# A nanobody against an Actinomycetota CoA-binding protein

The binder covered a surface of this CoA-binding protein made mostly of loops, with a short helix and part of a strand. Prolines and aromatic rings lay there among acidic side chains and exposed backbone groups.

Target sequence: MEGWSPPTNEECEEILRAVRSVAIVGVSTNPGRPSNEVAQYLCENATNYEIYFVNPTTTEVLGQPCFPSLSDLPIVPDLVDVFRKLEDVPGVAQESVDVGAQVFWTQFDLWSPEAAKLVLGAGMKLVMDRCLKIEYARFF

Starting nanobody: EVQLVESGGGQVETGGSLRLSCQASGSFTNFDYFAWFRQRPGKEREFVATINLDGTRKTYGSSVKGRFTISRDNAKSTVYLQMNSLKPEDTAVYYCYAQWRKDVSWGQGTQVTVSS

Modelled complex:
């Protein structure tokens, strides 16, 4: 990605301290999946964040509803946290741009130059290939 | 604890209208958002509509957009769902949902039956 580098720890901390709402995209009902583990951790420990779930095929996770898409959320999330297949990541990036989110965050193994181009071109902040739970626990 | 109570369900003919109400009661009743979900016979619960605190953002599921309208009266801690042009496929139990910070609440549901 031209002109962009993965955030330093200090930059990542600044991002996390500015966020108030998080949409977790691709959250699973399966407690053995990373998306469920991260969702559970944030719901239990991130009292400074409003947590929303987005999944078109799942209706409820951890007692909260899943919305079918980012555009269905009752708010515009500050941060979009992505647990989708790599090939789906650019589509989620475009949805994040369309709703006006501020941070696009992909979990481990999700490195997408196409998504990066979309979100950086729209002036969003980008974090790729990092676990939101691990980074939150580091700074809070 | 906050409790949500739905009302206004019933039986109506195709093309008819109903208005559902959901009243919040308890220790804290000024929610960041309300939502309606429904569960059709043999289906999982599905998204119907949401409304944010000041009513400036409303969203609708694709199957109800243009026919249903969500609104809220914060002074009464009440959310409404106006359902127009009802179809047999709108037959479902309709559930109210509310969230404030980390506190979530589901209502018990109200039955809507649309006859041909």
């Amino acid at each position: 990605m031209e002109g962009w580098s993965p955030p330093t720890n200090e930059e990542c901390e600044e991002i996390l301290r500015a966020v108030r709402s998080v949409a977790i995209v691709g959250v699973s009902t399966n407690p053995g999946r990373p998306s469920n583990e991260v969702a559970q951790y944030l719901c239990e420990n991130a009292t400074n964040y409003e947590i929303y779930f987005v999944n078109p095929t799942t209706t409820e996770v951890l007692g909260q509803p899943c919305f079918p898409s980012l555009s269905d959320l009752p708010i515009v999330p500050d941060l979009v946290d992505v647990f989708r297949k790599l090939e789906d990541v650019p589509g989620v990036a475009q949805e994040s741009v369309d709703v006006g989110a501020q941070v696009f965050w992909t979990q481990f193994d999700l490195w997408s130059p196409e998504a990066a181009k979309l979100v950086l071109g729209a002036g969003m902040k980008l974090v790729m290939d990092r676990c939101l739970k691990i980074e939150y626990a580091r700074f809070f | 604890e906050v409790q949500l109570v739905e009302s206004g369900g019933g039986q109506v003919e195709t093309g008819g209208s109903l208005r559902l109400s959901c009243q919040a009661s308890g220790s804290f009743t000024n929610f960041d958002y309300f939502a309606w979900f429904r569960q059709r016979p043999g289906k999982e619960r599905e998204f119907v509509a949401t409304i944010n605190l000041d009513g400036t953002r409303k969203t609708y599921g694709s199957s109800v957009k243009g026919r249903f309208t969500i609104s809220r009266d914060n002074a009464k801690s009440t959310v409404y769902l106006q359902m127009n042009s009802l179809k047999p496929e709108d037959t479902a139990v309709y559930y109210c949902y509310a969230q404030w910070r980390k506190d979530v609440s589901w209502g018990q549901g109200t039955q809507v039956t649309v006859s041909s």

Residues are numbered sequentially along each chain, not by an antibody convention. Every structure and every effect on binding came from computer prediction, and none was measured. Each mutant was compared with the parent, meaning the best design up to that point.

## CDR2 and the target's short helix

The replacement Thr59Asn lowered computed binding. The binder's threonine had rested against target Asp72 and hydrogen-bonded to its backbone. Asparagine kept the contact but bonded to the backbone of Leu73 instead, and binder Arg57 lost its bond to target Ser71. A new hydrogen bond from binder Glu44 to the target's own Thr59 apparently did not compensate.

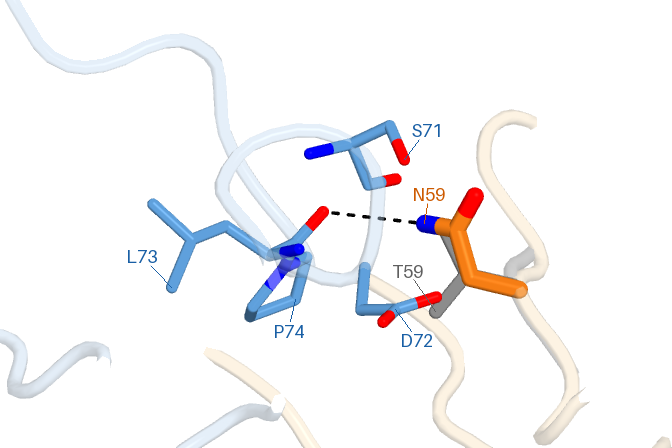
Thr59Asn beside target Ser71 to Pro74, with the old side chain gray, the new one orange and target residues blue. Each close-up shows one of several predicted models, with close polar atoms joined by dashes; the text counts only contacts that most of the models share.

With Thr50Asp, computed binding fell steeply. Threonine had nestled against target Phe67 and Pro74, whereas the mutant could not be placed reliably. Burying a carboxylate against these nonpolar rings would probably be costly.

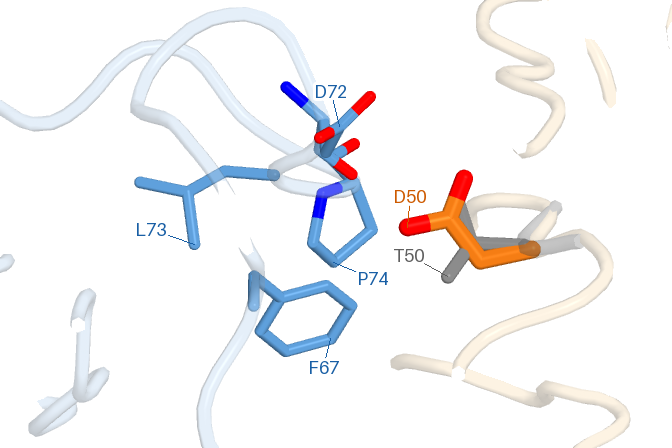
Thr50Asp, overlaid on the parent's pose, near target Phe67 and Pro74.

A mutant combining Tyr33Asp, Asn52Leu and Arg57Tyr was predicted to bind far worse. In the parent, Tyr33 lay against target Tyr52, Phe67 and Pro74, while Asn52 only grazed Pro74. Arg57 bonded to the backbone of target Ser71 and Leu73 and leaned on Pro74 and Ile75. The mutant had no dependable pose, and no single replacement could be blamed.

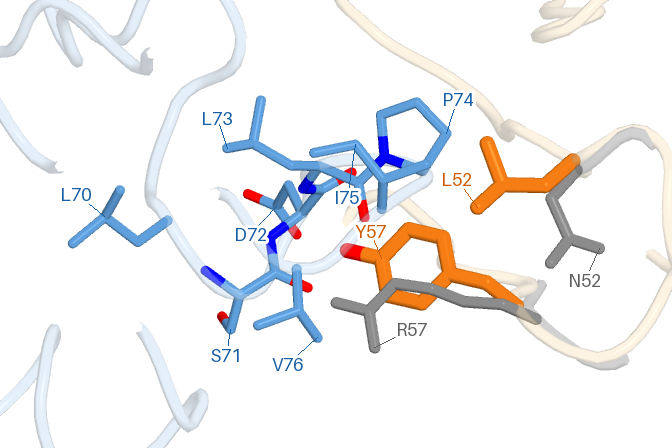
Arg57Tyr and Asn52Leu, overlaid on the parent's pose, along target Leu70 to Val76.

## Across the three CDRs

Computed binding dropped sharply when Asp32Gly, Arg57Gly and Gln99Phe were made together. Asp32 had sat near target Glu50, and Gln99 had just brushed target Ile51 and Gln64. Arg57 had the most contacts to lose, making it a plausible cause, but the effects were inseparable and the mutant's placement was uncertain.

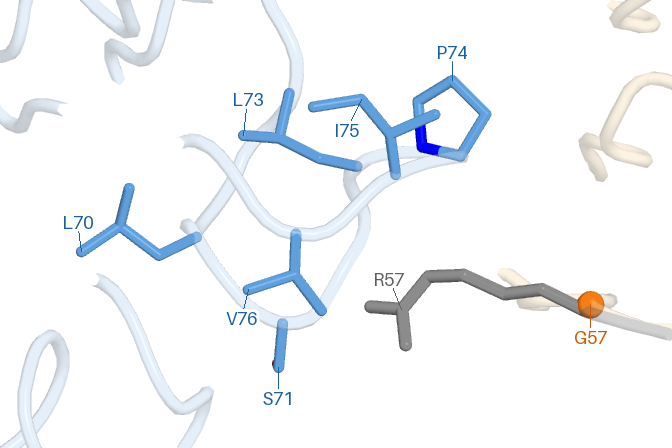
Arg57Gly, overlaid on the parent's pose, near target Ser71, Leu73, Pro74 and Ile75.

Tyr97Asp, in CDR3, was also predicted to bind much worse. The tyrosine had pressed against target Pro65, and with aspartate no convincing complex emerged. A negative charge beside a nonpolar proline, on an already acidic surface, may have been the difficulty.

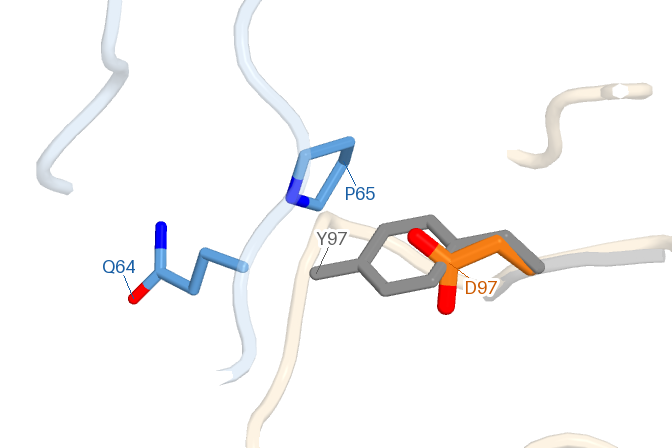
Tyr97Asp, overlaid on the parent's pose, beside target Gln64 and Pro65.

Asp32Asn, in CDR1, raised computed binding, and this mutant became the parent. Aspartate had placed a negative charge close to target Glu50. Asparagine, similar in shape but neutral, made only slight contact there, so the gain probably came from relieving repulsion.

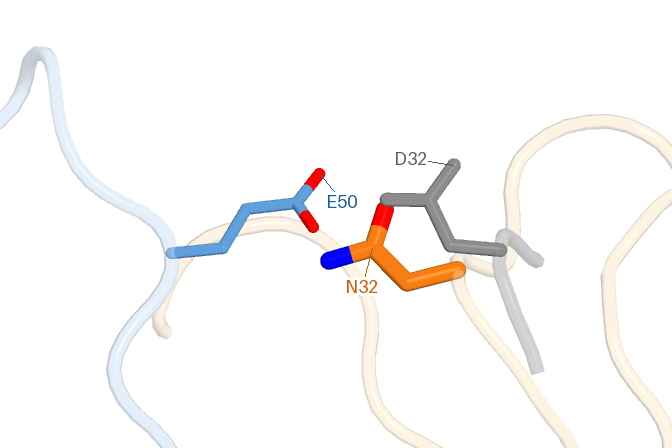
Asp32Asn next to target Glu50.

## CDR2 against Phe67 and Pro74

Thr50Ile sent computed binding far down. Isoleucine might seem a good partner for target Phe67 and Pro74, which threonine had touched, yet the mutant found no trustworthy pose. The space may have been too tight, or the hydroxyl may have mattered.

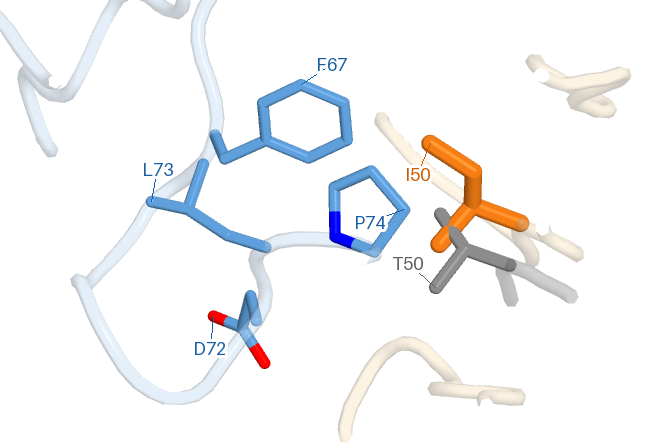
Thr50Ile near target Phe67 and Pro74.

Predicted binding was likewise much worse for Thr50Met. Methionine still touched target Phe67 and Pro74. Binder Arg57 lost contact with target Ile75, and the backbone of binder Arg45 gained a bond to target Thr59, changes too modest to explain the fall. Together, the three replacements suggested a site suited to a small, uncharged residue.

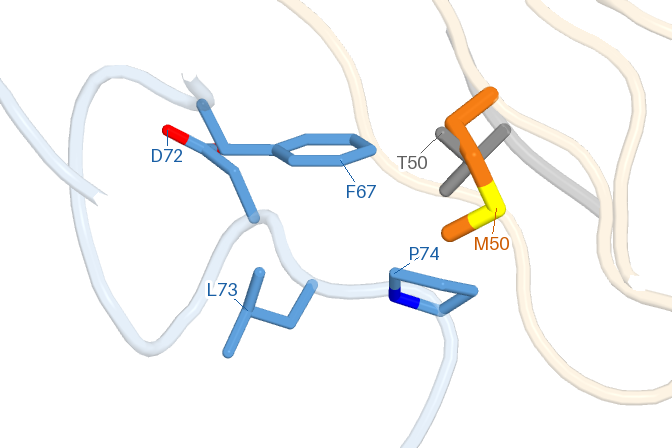
Thr50Met near target Phe67 and Pro74.

The Arg57Trp mutant was predicted to bind far worse. Arginine had offered the backbone of target Ser71 and Leu73 several hydrogen-bond donors on a flexible chain. A rigid indole probably could not reproduce that arrangement, and the binding pose was left unresolved.

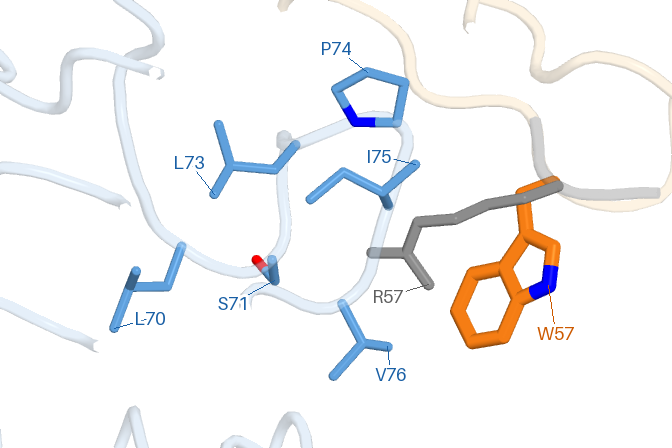
Arg57Trp along target Leu70, Ser71 and Leu73 to Val76.

## CDR3 and the neighboring target loops

Lys102Asp caused a large drop in computed binding. In the parent, lysine had bonded to the backbone of target Cys43 and Tyr49. Aspartate is shorter and cannot donate hydrogen bonds to carbonyls, which may explain why the mutant had no reliable placement.

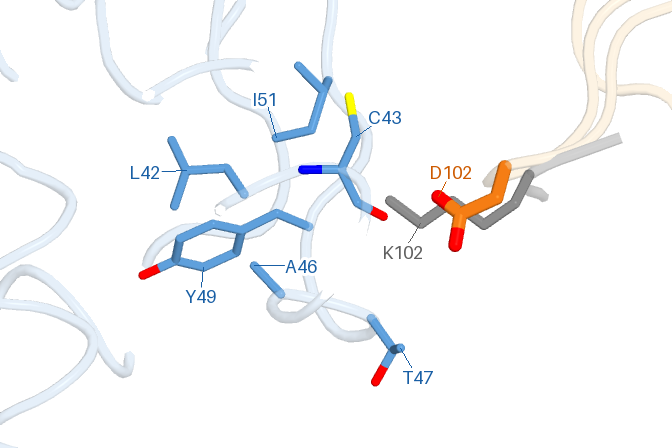
Lys102Asp, overlaid on the parent's pose, near target Cys43, Thr47 and Tyr49.

Computed binding went up with Val104Phe, which was carried into the new parent. Valine had hardly reached target Gly63, whereas the larger ring lay against both Gly63 and Gln64, probably filling unused space. Binder Arg45 also formed a salt bridge with target Glu60, while binder Lys102 regained contact with Thr47 and Trp106 its bond to the Gly63 backbone.

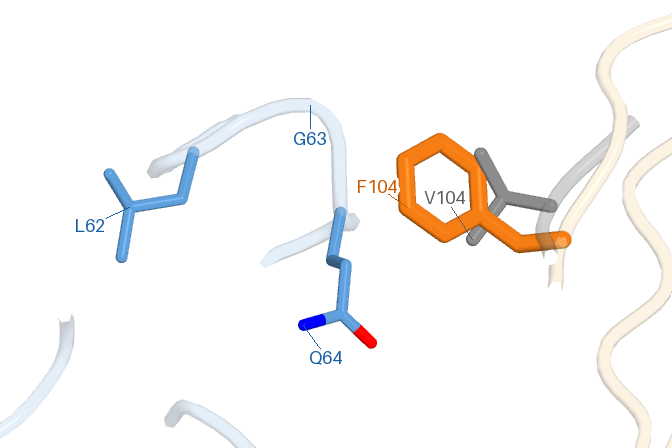
Val104Phe beside target Leu62, Gly63 and Gln64.

Gln99Arg was predicted to bind worse. Glutamine had only skimmed target Ile51 and Gln64, and arginine made a hydrogen bond to Gln64. However, the salt bridge from binder Arg45 to target Glu60 disappeared, perhaps outweighing the new bond.

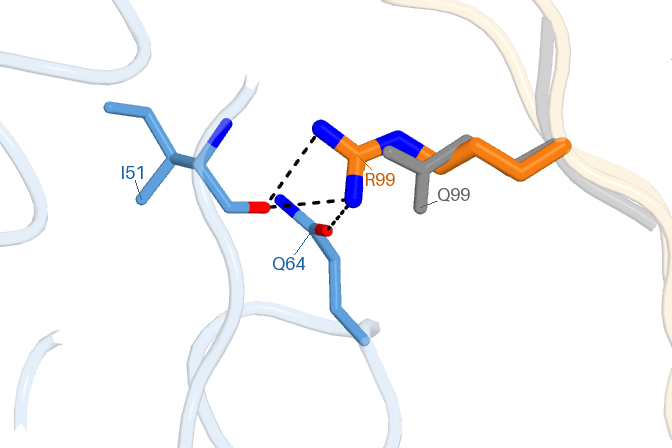
Gln99Arg near target Ile51 and Gln64.

## The Asp72 contact and CDR3

Thr59Ala brought computed binding down. Alanine still touched target Asp72 but had no hydroxyl to bond to its backbone. As with asparagine, binder Arg57 let go of target Ser71, and the Arg45 salt bridge was lost too. These losses seemingly outweighed new bonds from binder Gln99 and Lys102 to the backbone of target Ile51 and Leu42, respectively.

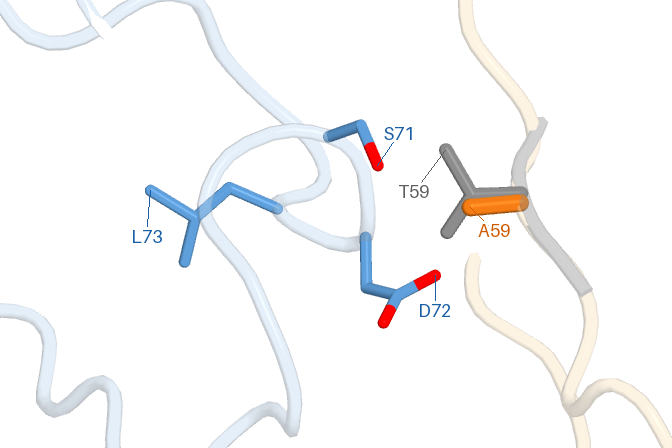
Thr59Ala beside target Ser71, Asp72 and Leu73.

Asp103Arg left computed binding essentially unchanged, and the parent was retained. Neither side chain made lasting contact with the target, which probably explained why reversing the charge mattered so little.

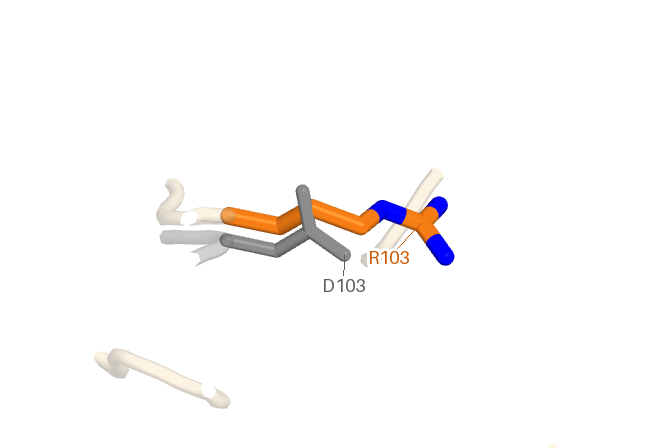
Asp103Arg, with no target residue close enough to be drawn.

Combined, Thr59Ala, Tyr97Ser and Asp103Arg were predicted to bind better, and all three were kept. Ala59 touched target Asp72 without the hydrogen bond, Ser97 retained little of tyrosine's contact with target Pro65, and Arg103 remained free. Binder Tyr33 now reached Pro65, while binder Phe37 touched target Thr59 and Arg45 bonded to it. Binder Arg57 lost its bond to target Ser71, and Lys102 lost its contacts with target Ala46 and Thr47.

The smaller residue at 97 may have let its neighbors settle closer. Tyr97Ser was never tried alone, however, so the gain belonged to the combination. The result did suggest that aspartate's charge, more than the missing ring, had been the earlier problem at 97.

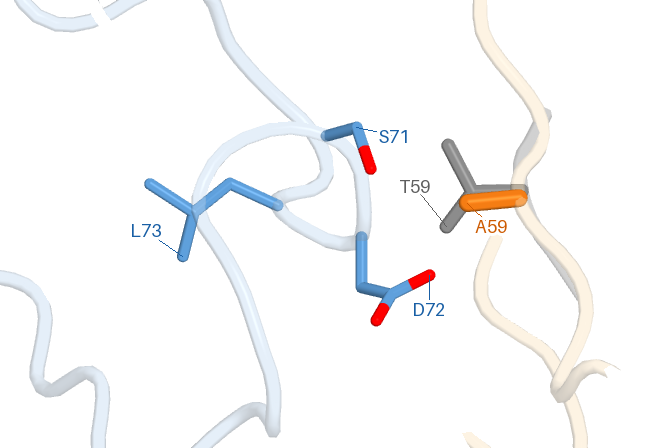
Thr59Ala in the triple mutant, beside target Ser71, Asp72 and Leu73.

## The whole interface

This mutant was the best design overall, carrying Asp32Asn, Thr59Ala, Tyr97Ser, Asp103Arg and Val104Phe. It was predicted to bind far better than the starting nanobody, and its interface was modelled with confidence.

Final nanobody: EVQLVESGGGQVETGGSLRLSCQASGSFTNFNYFAWFRQRPGKEREFVATINLDGTRKAYGSSVKGRFTISRDNAKSTVYLQMNSLKPEDTAVYYCSAQWRKRFSWGQGTQVTVSS

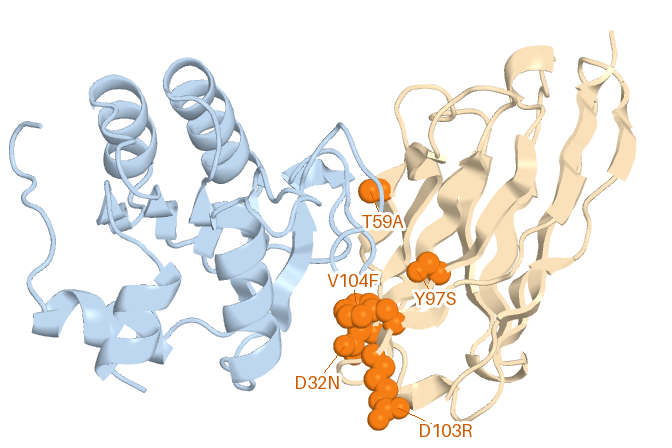
The final complex, with the target pale blue, the binder pale orange and side chains that differ from the start as orange spheres.

The predictions favored covering target Pro65, Phe67 and Pro74 with uncharged, largely aromatic side chains. Binder Tyr33, Phe37, Phe47, Phe104 and Trp106 supplied the rings, and position 50 did best as a small threonine. Around them, long positive side chains suited the target's backbone and acidic groups: Arg57 at Leu73, Arg45 at Glu60, and Lys102 at Tyr49 and Glu50.

On the binder, the predictions argued against aspartate at 32, 50, 97 and 102, larger nonpolar residues at 50, tryptophan at 57 and arginine at 99. Position 103 tolerated either charge. At 59, threonine was favored over either single replacement, and alanine was favorable only as part of the combination with Ser97 and Arg103.